Q: What is the target, and where does the binder sit on it?

A: It is a LAGLIDADG homing endonuclease domain-containing protein from Hyphomicrobiales, or possibly one domain of it. The binder, a 91-residue minibinder, lies along a strand near the target's N-terminus and reaches its C-terminal region. Every structure here is computed, and every gain, loss or tie is likewise an estimate, with nothing measured.

Q: The target sequence is: MAEELRYIMFSDEEFLFGIESYRRMNPDFLPNGHLDKWAAGKNGSLNFTMTLKGGSTKNVVSFTVEATQVTEILVRFCIENNIPIPRAGKKVVRTQDGKLALRISLNADESVLAYEELEAL

The starting binder is: HTLEVNRGGRPPGSFRRIVLWAMFGITDDLADLAIEKALEIVEKHPNDAFFLRFSRSEKDATKYYLLVATDNADMVDDGKALINEIARLAQ

A model of the two together, with the target as the first chain:
């Protein structure tokens, strides 16, 4: 049986649009303000930088979003934008070349070394 | 038993979809057939940029990889179909 490792790559613009769509459906997800950028965090989490609306001053703050929620956001983005993804498989968020990627592994969770040889490419 | 095609000169990480399949228990004859099928995929997408590589594992002479990096979901489906056929024949 063949092992499959699939990456779906997202531009920063796509991800920011996906975050804004997610915020509309989940109004308590992030505080009220402008989402400026994201950066890789620990263990597949993401750090967001926001400019919050507050009185007569603007505050720039950072928030961490955990890997499981980032995965959920990306999967919903794929569904909403008709990006095919396999229903089965373990889905993990990765950062590849400064871009966000959804990594999907099928029949491969037990054979990490085989995929590590090809990821070194 | 190696094939590599980089149409358009883009690195694999620049594409929307990167898919890697690993196959085990592949004889040299099946590897040759897989290369023939991979060339058919290449010819089916003459106007696409993509990266495609079929290669043997350095650690296991019966283990082969197919890597496809593409913006075209149909090419991923073509790669999957190739893998399923080779796996069927290897049984």
């Amino acid at each position: 049986m063949a092992e499959e490792l699939r990456y779906i790559m997202f531009s920063d613009e796509e991800f920011l649009f996906g975050i804004e769509s997610y915020r509309r459906m989940n109004p308590d997800f992030l505080p009220n303000g402008h989402l400026d950028k994201w950066a890789a965090g620990k263990n597949g989490s993401l750090n967001f930088t926001m400019t919050l609306k507050g009185g007569s001053t603007k505050n720039v703050v950072s928030f961490t979003v955990e890997a499981t929620q980032v995965t959920e956001i990306l999967v919903r983005f794929c569904i909403e934008n008709n990006i095919p993804i396999p229903r089965a498989g373990k889905k993990v968020v990765r950062t590849q070349d400064g871009k966000l990627a959804l990594r999907i592994s099928l029949n491969a969770d037990e054979s990490v070394l085989a995929y590590e040889e090809l990821e070194a490419l | 038993h190696t094939l590599e095609v980089n149409r358009g000169g883009r690195p694999p990480g620049s594409f929307r979809r990167i898919v890697l399949w690993a196959m085990f228990g592949i004889t040299d004859d099946l590897a040759d057939l897989a290369i023939e099928k991979a060339l058919e995929i290449v010819e089916k997408h003459p106007n696409d940029a993509f990266f495609l590589r079929f290669s043997r594992s350095e650690k296991d002479a019966t283990k082969y990889y197919l890597l496809v990096a593409t913006d075209n979901a149909d090419m991923v489906d073509d790669g999957k179909a190739l893998i399923n056929e080779i796996a069927r024949l290897a049984q």

What holds them together?

A: The binder's second strand pairs with the target strand. Binder R16, I18, L20 and A22 make backbone hydrogen bonds to target M9, Y7, L5 and E3, respectively. Binder R16 also forms a salt bridge with target E14, while binder W21 and K80 engage target E4. Each variant is compared with the template, the best design so far.

Q: What does L20P+M23F do?

A: It scores far below the template. Binder L20 bonds to target L5 and rests against L118, while binder M23 only grazes target A2. The variant cannot be placed reliably. Proline lacks a backbone NH and probably disrupts strand pairing, though its effect is not isolated.

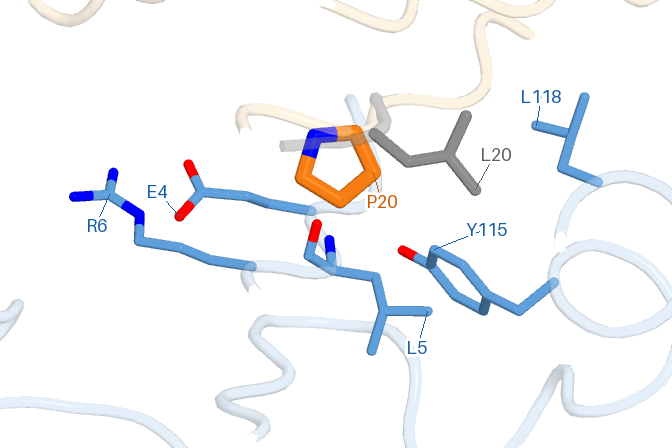
L20P laid onto the template's pose near target L5 and L118, with the old side chain gray, the new one orange and target residues blue. These views use one predicted model apiece and draw its polar contacts as dashes; the text follows the consensus of the predictions, so the two can differ.

Q: And L20K+W21H?

A: This pair scores far below the template, with no dependable binding geometry. Lysine puts a charge where leucine meets target L118, and histidine replaces a larger ring that both covers and hydrogen-bonds to target E4. Either could be responsible.

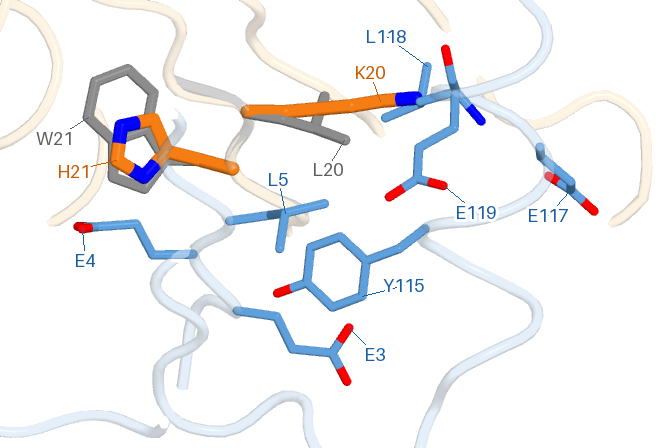
L20K+W21H laid onto the template's pose near target E4, L5 and L118.

Q: How does R16L+R17K fare?

A: It scores level with the template and is not kept. Binder L16 loses arginine's backbone bond to target M9 and salt bridge to E14, but the pose shifts and binder K17 takes over both. The neighbouring positive residue appears to compensate.

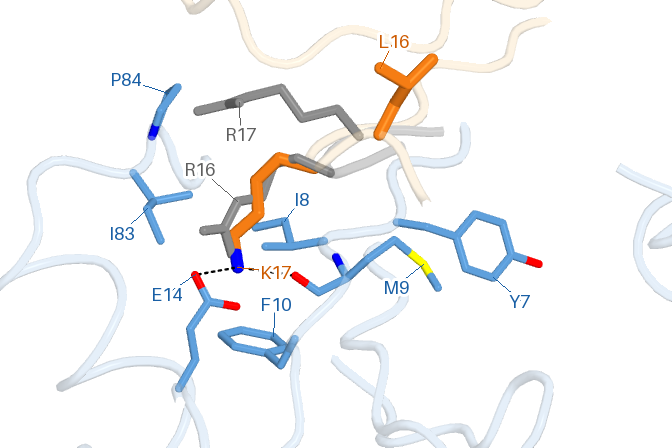
R16L+R17K beside target M9, E14 and I83.

Q: What about I18M+L20A+M23V?

A: That scores below the template. Binder M18 keeps its backbone bond and adds packing against target Y7 and M9, while binder position 23 stays marginal. Binder A20 still pairs with target L5 but no longer reaches L118, so the shortened side chain is a plausible cost.

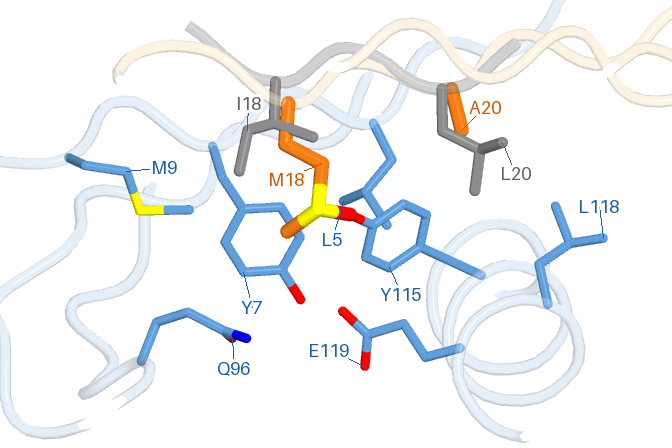
I18M+L20A with target L5, Y7, M9 and L118.

Q: What happens with L20K+K59W?

A: The variant ties with the template, which stays. Binder K20 keeps the bond to target L5 and lies against E117, while binder position 59 makes no lasting contact either way. Lysine can evidently fit at 20, which casts suspicion on W21H in the earlier pair.

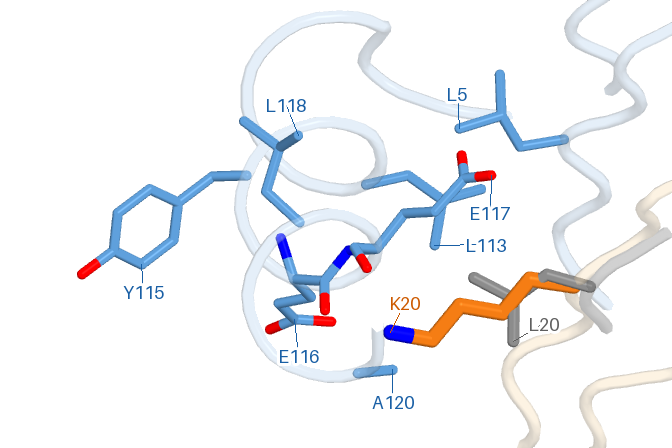
L20K near target L5, E117 and L118.

Q: And I18Y+K63W?

A: It scores far below the template. Binder I18 pairs with target Y7, and binder K63 just brushes target A114. Two bulky rings may crowd the interface, but without a trustworthy pose neither can be singled out.

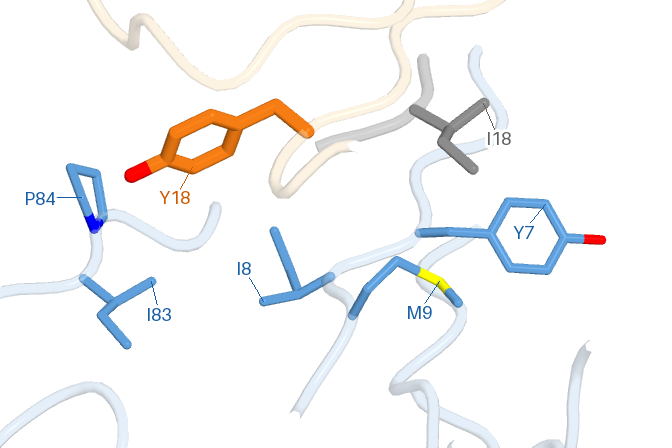
I18Y laid onto the template's pose near target Y7, I8 and M9.

Q: What comes of R53W+Y65W?

A: This too scores far below the template, and its placement is uncertain. Binder R53 has no stable contact beforehand, and binder Y65 only skims target A114 and E117, so the old contacts do not explain the drop.

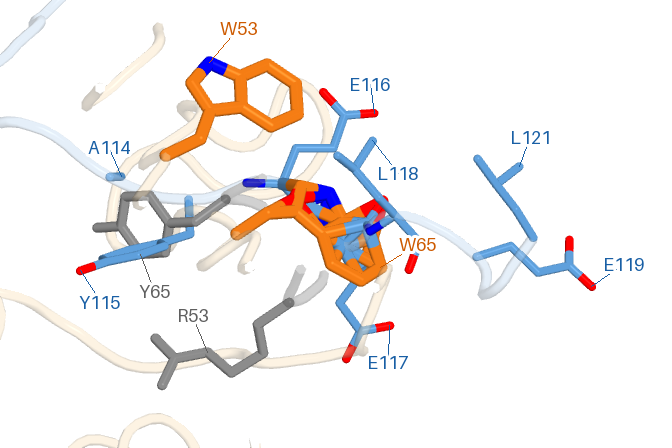
R53W+Y65W near target A114, E117 and L121.

Q: How about A22H+F24W?

A: It scores about even and is set aside. Binder H22 keeps the backbone bond to target E3, meets L113 and hydrogen-bonds to E117. Binder W24 extends phenylalanine's contact with target E3 to M1 and A2, including a backbone bond to M1. More contact does not automatically improve a design.

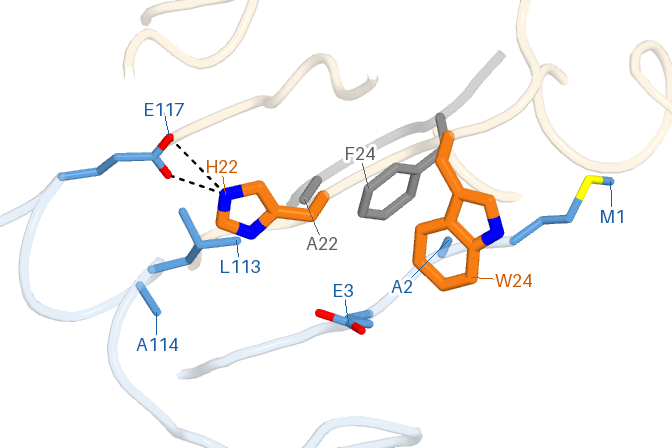
A22H+F24W with target M1, E3, L113 and E117.

Q: What does K63R+I83A give?

A: It scores above the template and replaces it. Binder R63 makes no steady contact, and binder position 83 still only grazes target A2. Nearby on the binder's second helix, however, N84 gains a hydrogen bond to the backbone of target A2, and binder A87 settles against that residue. The smaller alanine may let the helix approach.

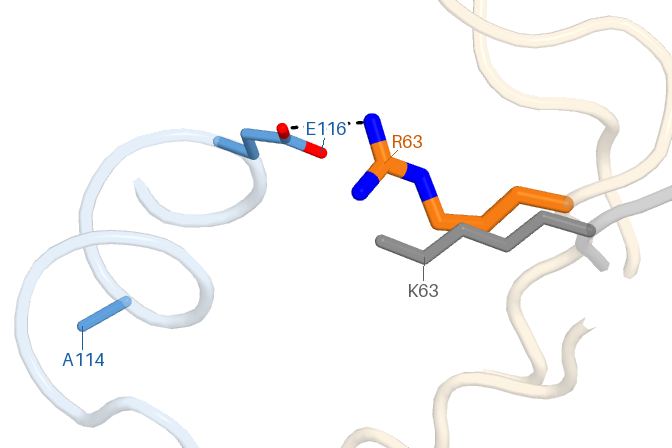
K63R near target A114 and E116.

Q: From there, what about G13P+G79A?

A: The result is level, so the template stands. Binder P13 exchanges glycine's backbone bond to target K99 for packing against D97, perhaps an even trade. Binder position 79 stays out of the interface.

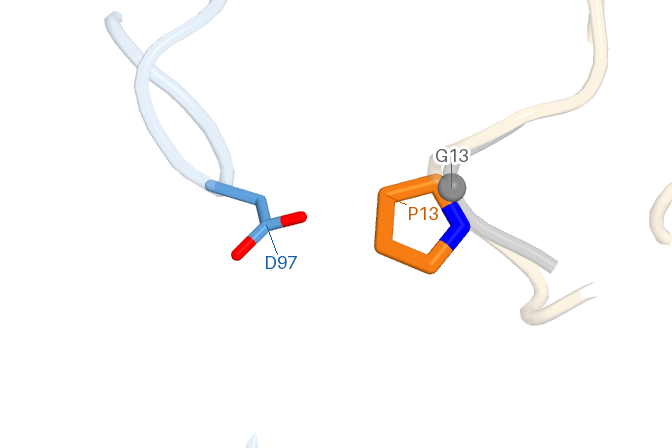
G13P beside target D97.

Q: And S57D+Y65F?

A: It scores about the same and is not carried forward. Binder Y65 now leans on target L113 and E117, contacts that phenylalanine loses. Binder G13 also loses its bond to target K99, while binder position 57 remains unengaged. Those contacts seem dispensable in this template.

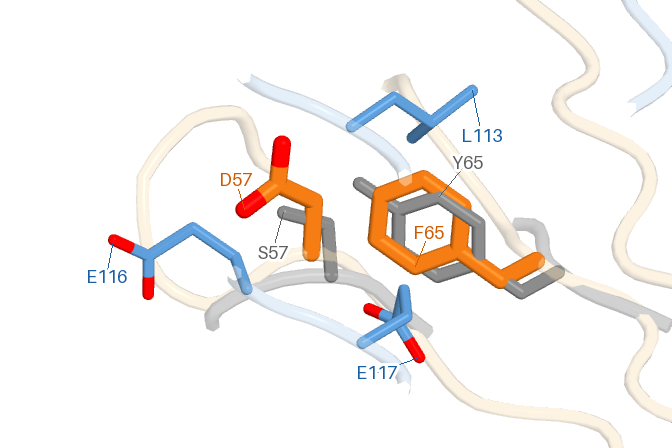
S57D+Y65F near target L113, E116 and E117.

Q: How does S14E+A83L compare?

A: It scores far below the template. Neither new residue holds a contact, binder N84 and A87 lose target A2, and binder G13 loses target K99. This fits the idea that bulk at binder position 83 holds the helix away, although S14E may contribute.

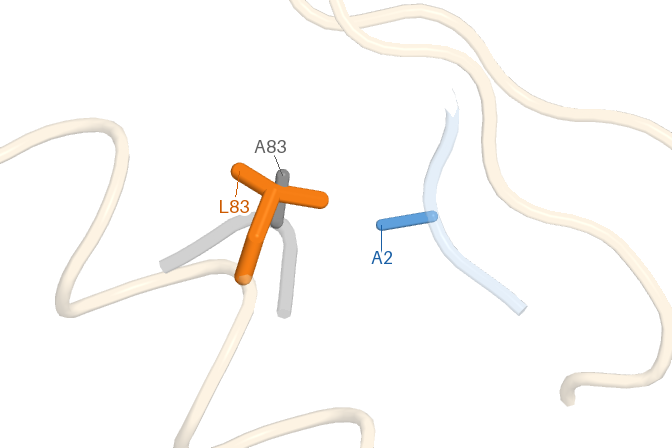
A83L near target A2.

Q: What about R17F+L20I+L67V?

A: This scores above the template, and all three changes carry forward. Where arginine made only glancing contacts, binder F17 packs against target I8 and I83, a hydrophobic patch suited to an aromatic ring. Binder I20 adds target L118 to its E117 contact, and binder V67 adds target E117 while retaining L121. The credit cannot be divided among them.

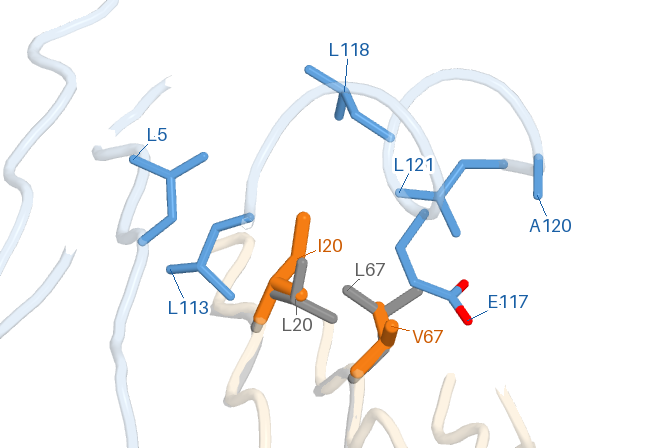
L20I+L67V with target E117, L118 and L121.

Q: And I20L+F24N?

A: It scores above the template and becomes the new one. The restored binder L20 touches target L113 in place of L118, keeping E117. Binder N24 hydrogen-bonds to target E3, plausibly a better partner for an acidic residue than the phenylalanine that lay against it. Elsewhere, binder I18 and A22 gain packing on target Y7 and E3, and binder R53 trades a salt bridge with target E117 for a bond to the E119 backbone.

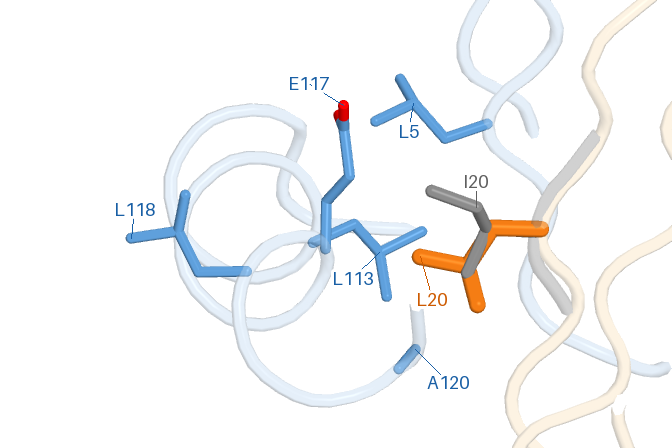
I20L among target L5, L113, E117 and L118.

Q: What does N24S+E58D do?

A: It scores on a par with the template, which is retained. Binder S24 loses the hydrogen bond to target E3, suggesting that bond is not essential. Binder D58 behaves like glutamate, keeping a backbone bond to target E119 and a negative charge close to it.

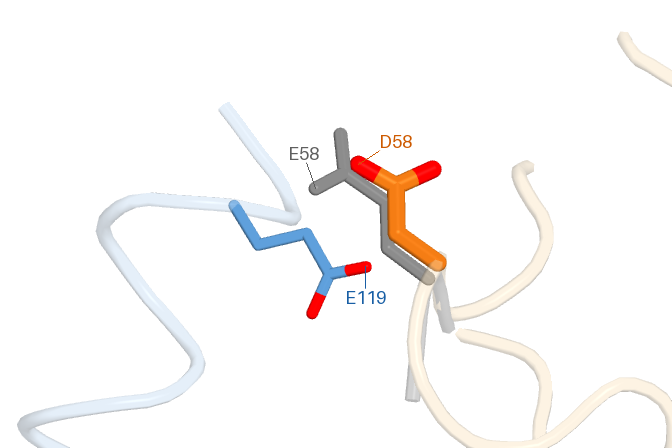
E58D beside target E119.

Q: How does R16A+F17Y+L20I turn out?

A: It scores below the template. Binder Y17 and I20 preserve their predecessors' contacts. Binder A16 still pairs with target M9 but loses a further bond to it, the E14 salt bridge and packing on target I83. With no positive neighbour to step in, that is a likely cost, though binder R53 also shifts from the backbone of target E119 and A120 to E117.

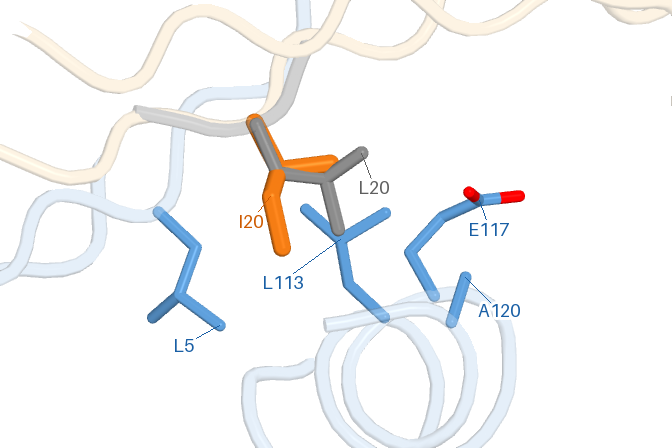
L20I near target L5, L113 and E117.

Q: And K80R+N84I?

A: This one scores level and is not adopted. Binder R80 loses lysine's salt bridge to target E4 and stays near the like-charged R6. Binder I84 gives up contact with target M1 and the bond to A2, and binder W21 loses A2 too. The contacts do not explain why this costs so little.

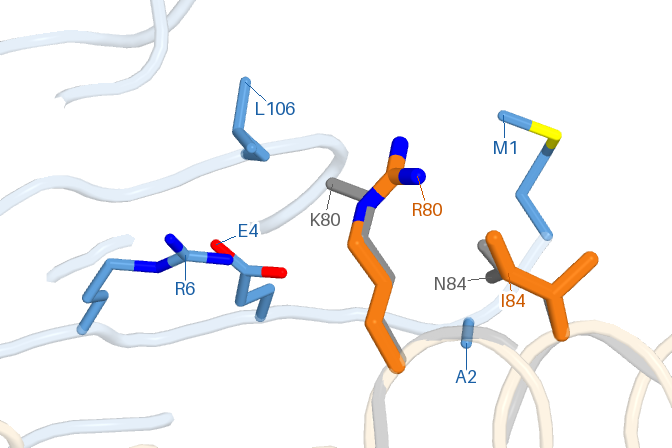
K80R+N84I with target M1, A2, E4 and R6.

Q: Which design is best overall?

A: The template carrying R17F+F24N+K63R+L67V+I83A, which scores far above the start and has a confidently predicted interface. Its sequence is: HTLEVNRGGRPPGSFRFIVLWAMNGITDDLADLAIEKALEIVEKHPNDAFFLRFSRSEKDATRYYLVVATDNADMVDDGKALANEIARLAQ

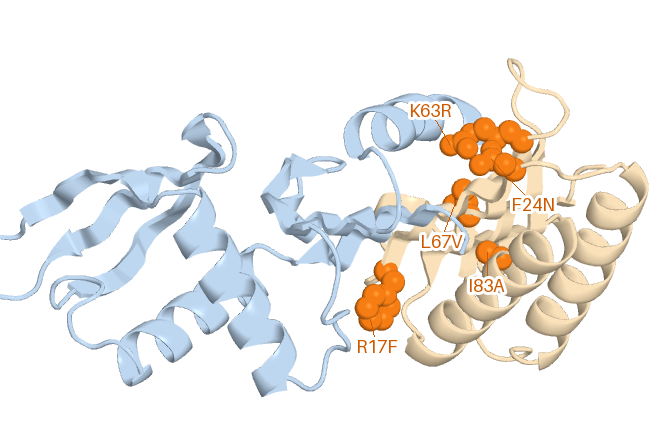
The whole final complex, with the target pale blue, the binder pale orange and side chains that differ from the start as orange spheres.

Q: What does this target want from a binder?

A: The predictions favor a strand paired with target E3 through M9, using the backbone of binder positions 16, 18, 20 and 22. Along it they favor a positive side chain that reaches target E14, an aromatic at 17 for target I8 and I83, a sizeable side chain such as leucine at 20, and tryptophan at 21 against target E4. A small polar residue suits binder position 24, and alanine at binder position 83 seems to let the helix reach target A2.

The best model also holds the target's C-terminal region: binder R53 bonds to its backbone, binder R63 bridges target E3 and E116, binder Y65 bonds to target E116, and binder F51 and V67 cover target L121.

On the binder, the predictions lean against proline or alanine at 20, histidine at 21, bulk at 83, and removing the charge at 16 without a replacement. Tyrosine at 18 and tryptophan at 53, 63 or 65 also look risky. Each of these comes from a variant with several changes, so the individual preferences remain inferences.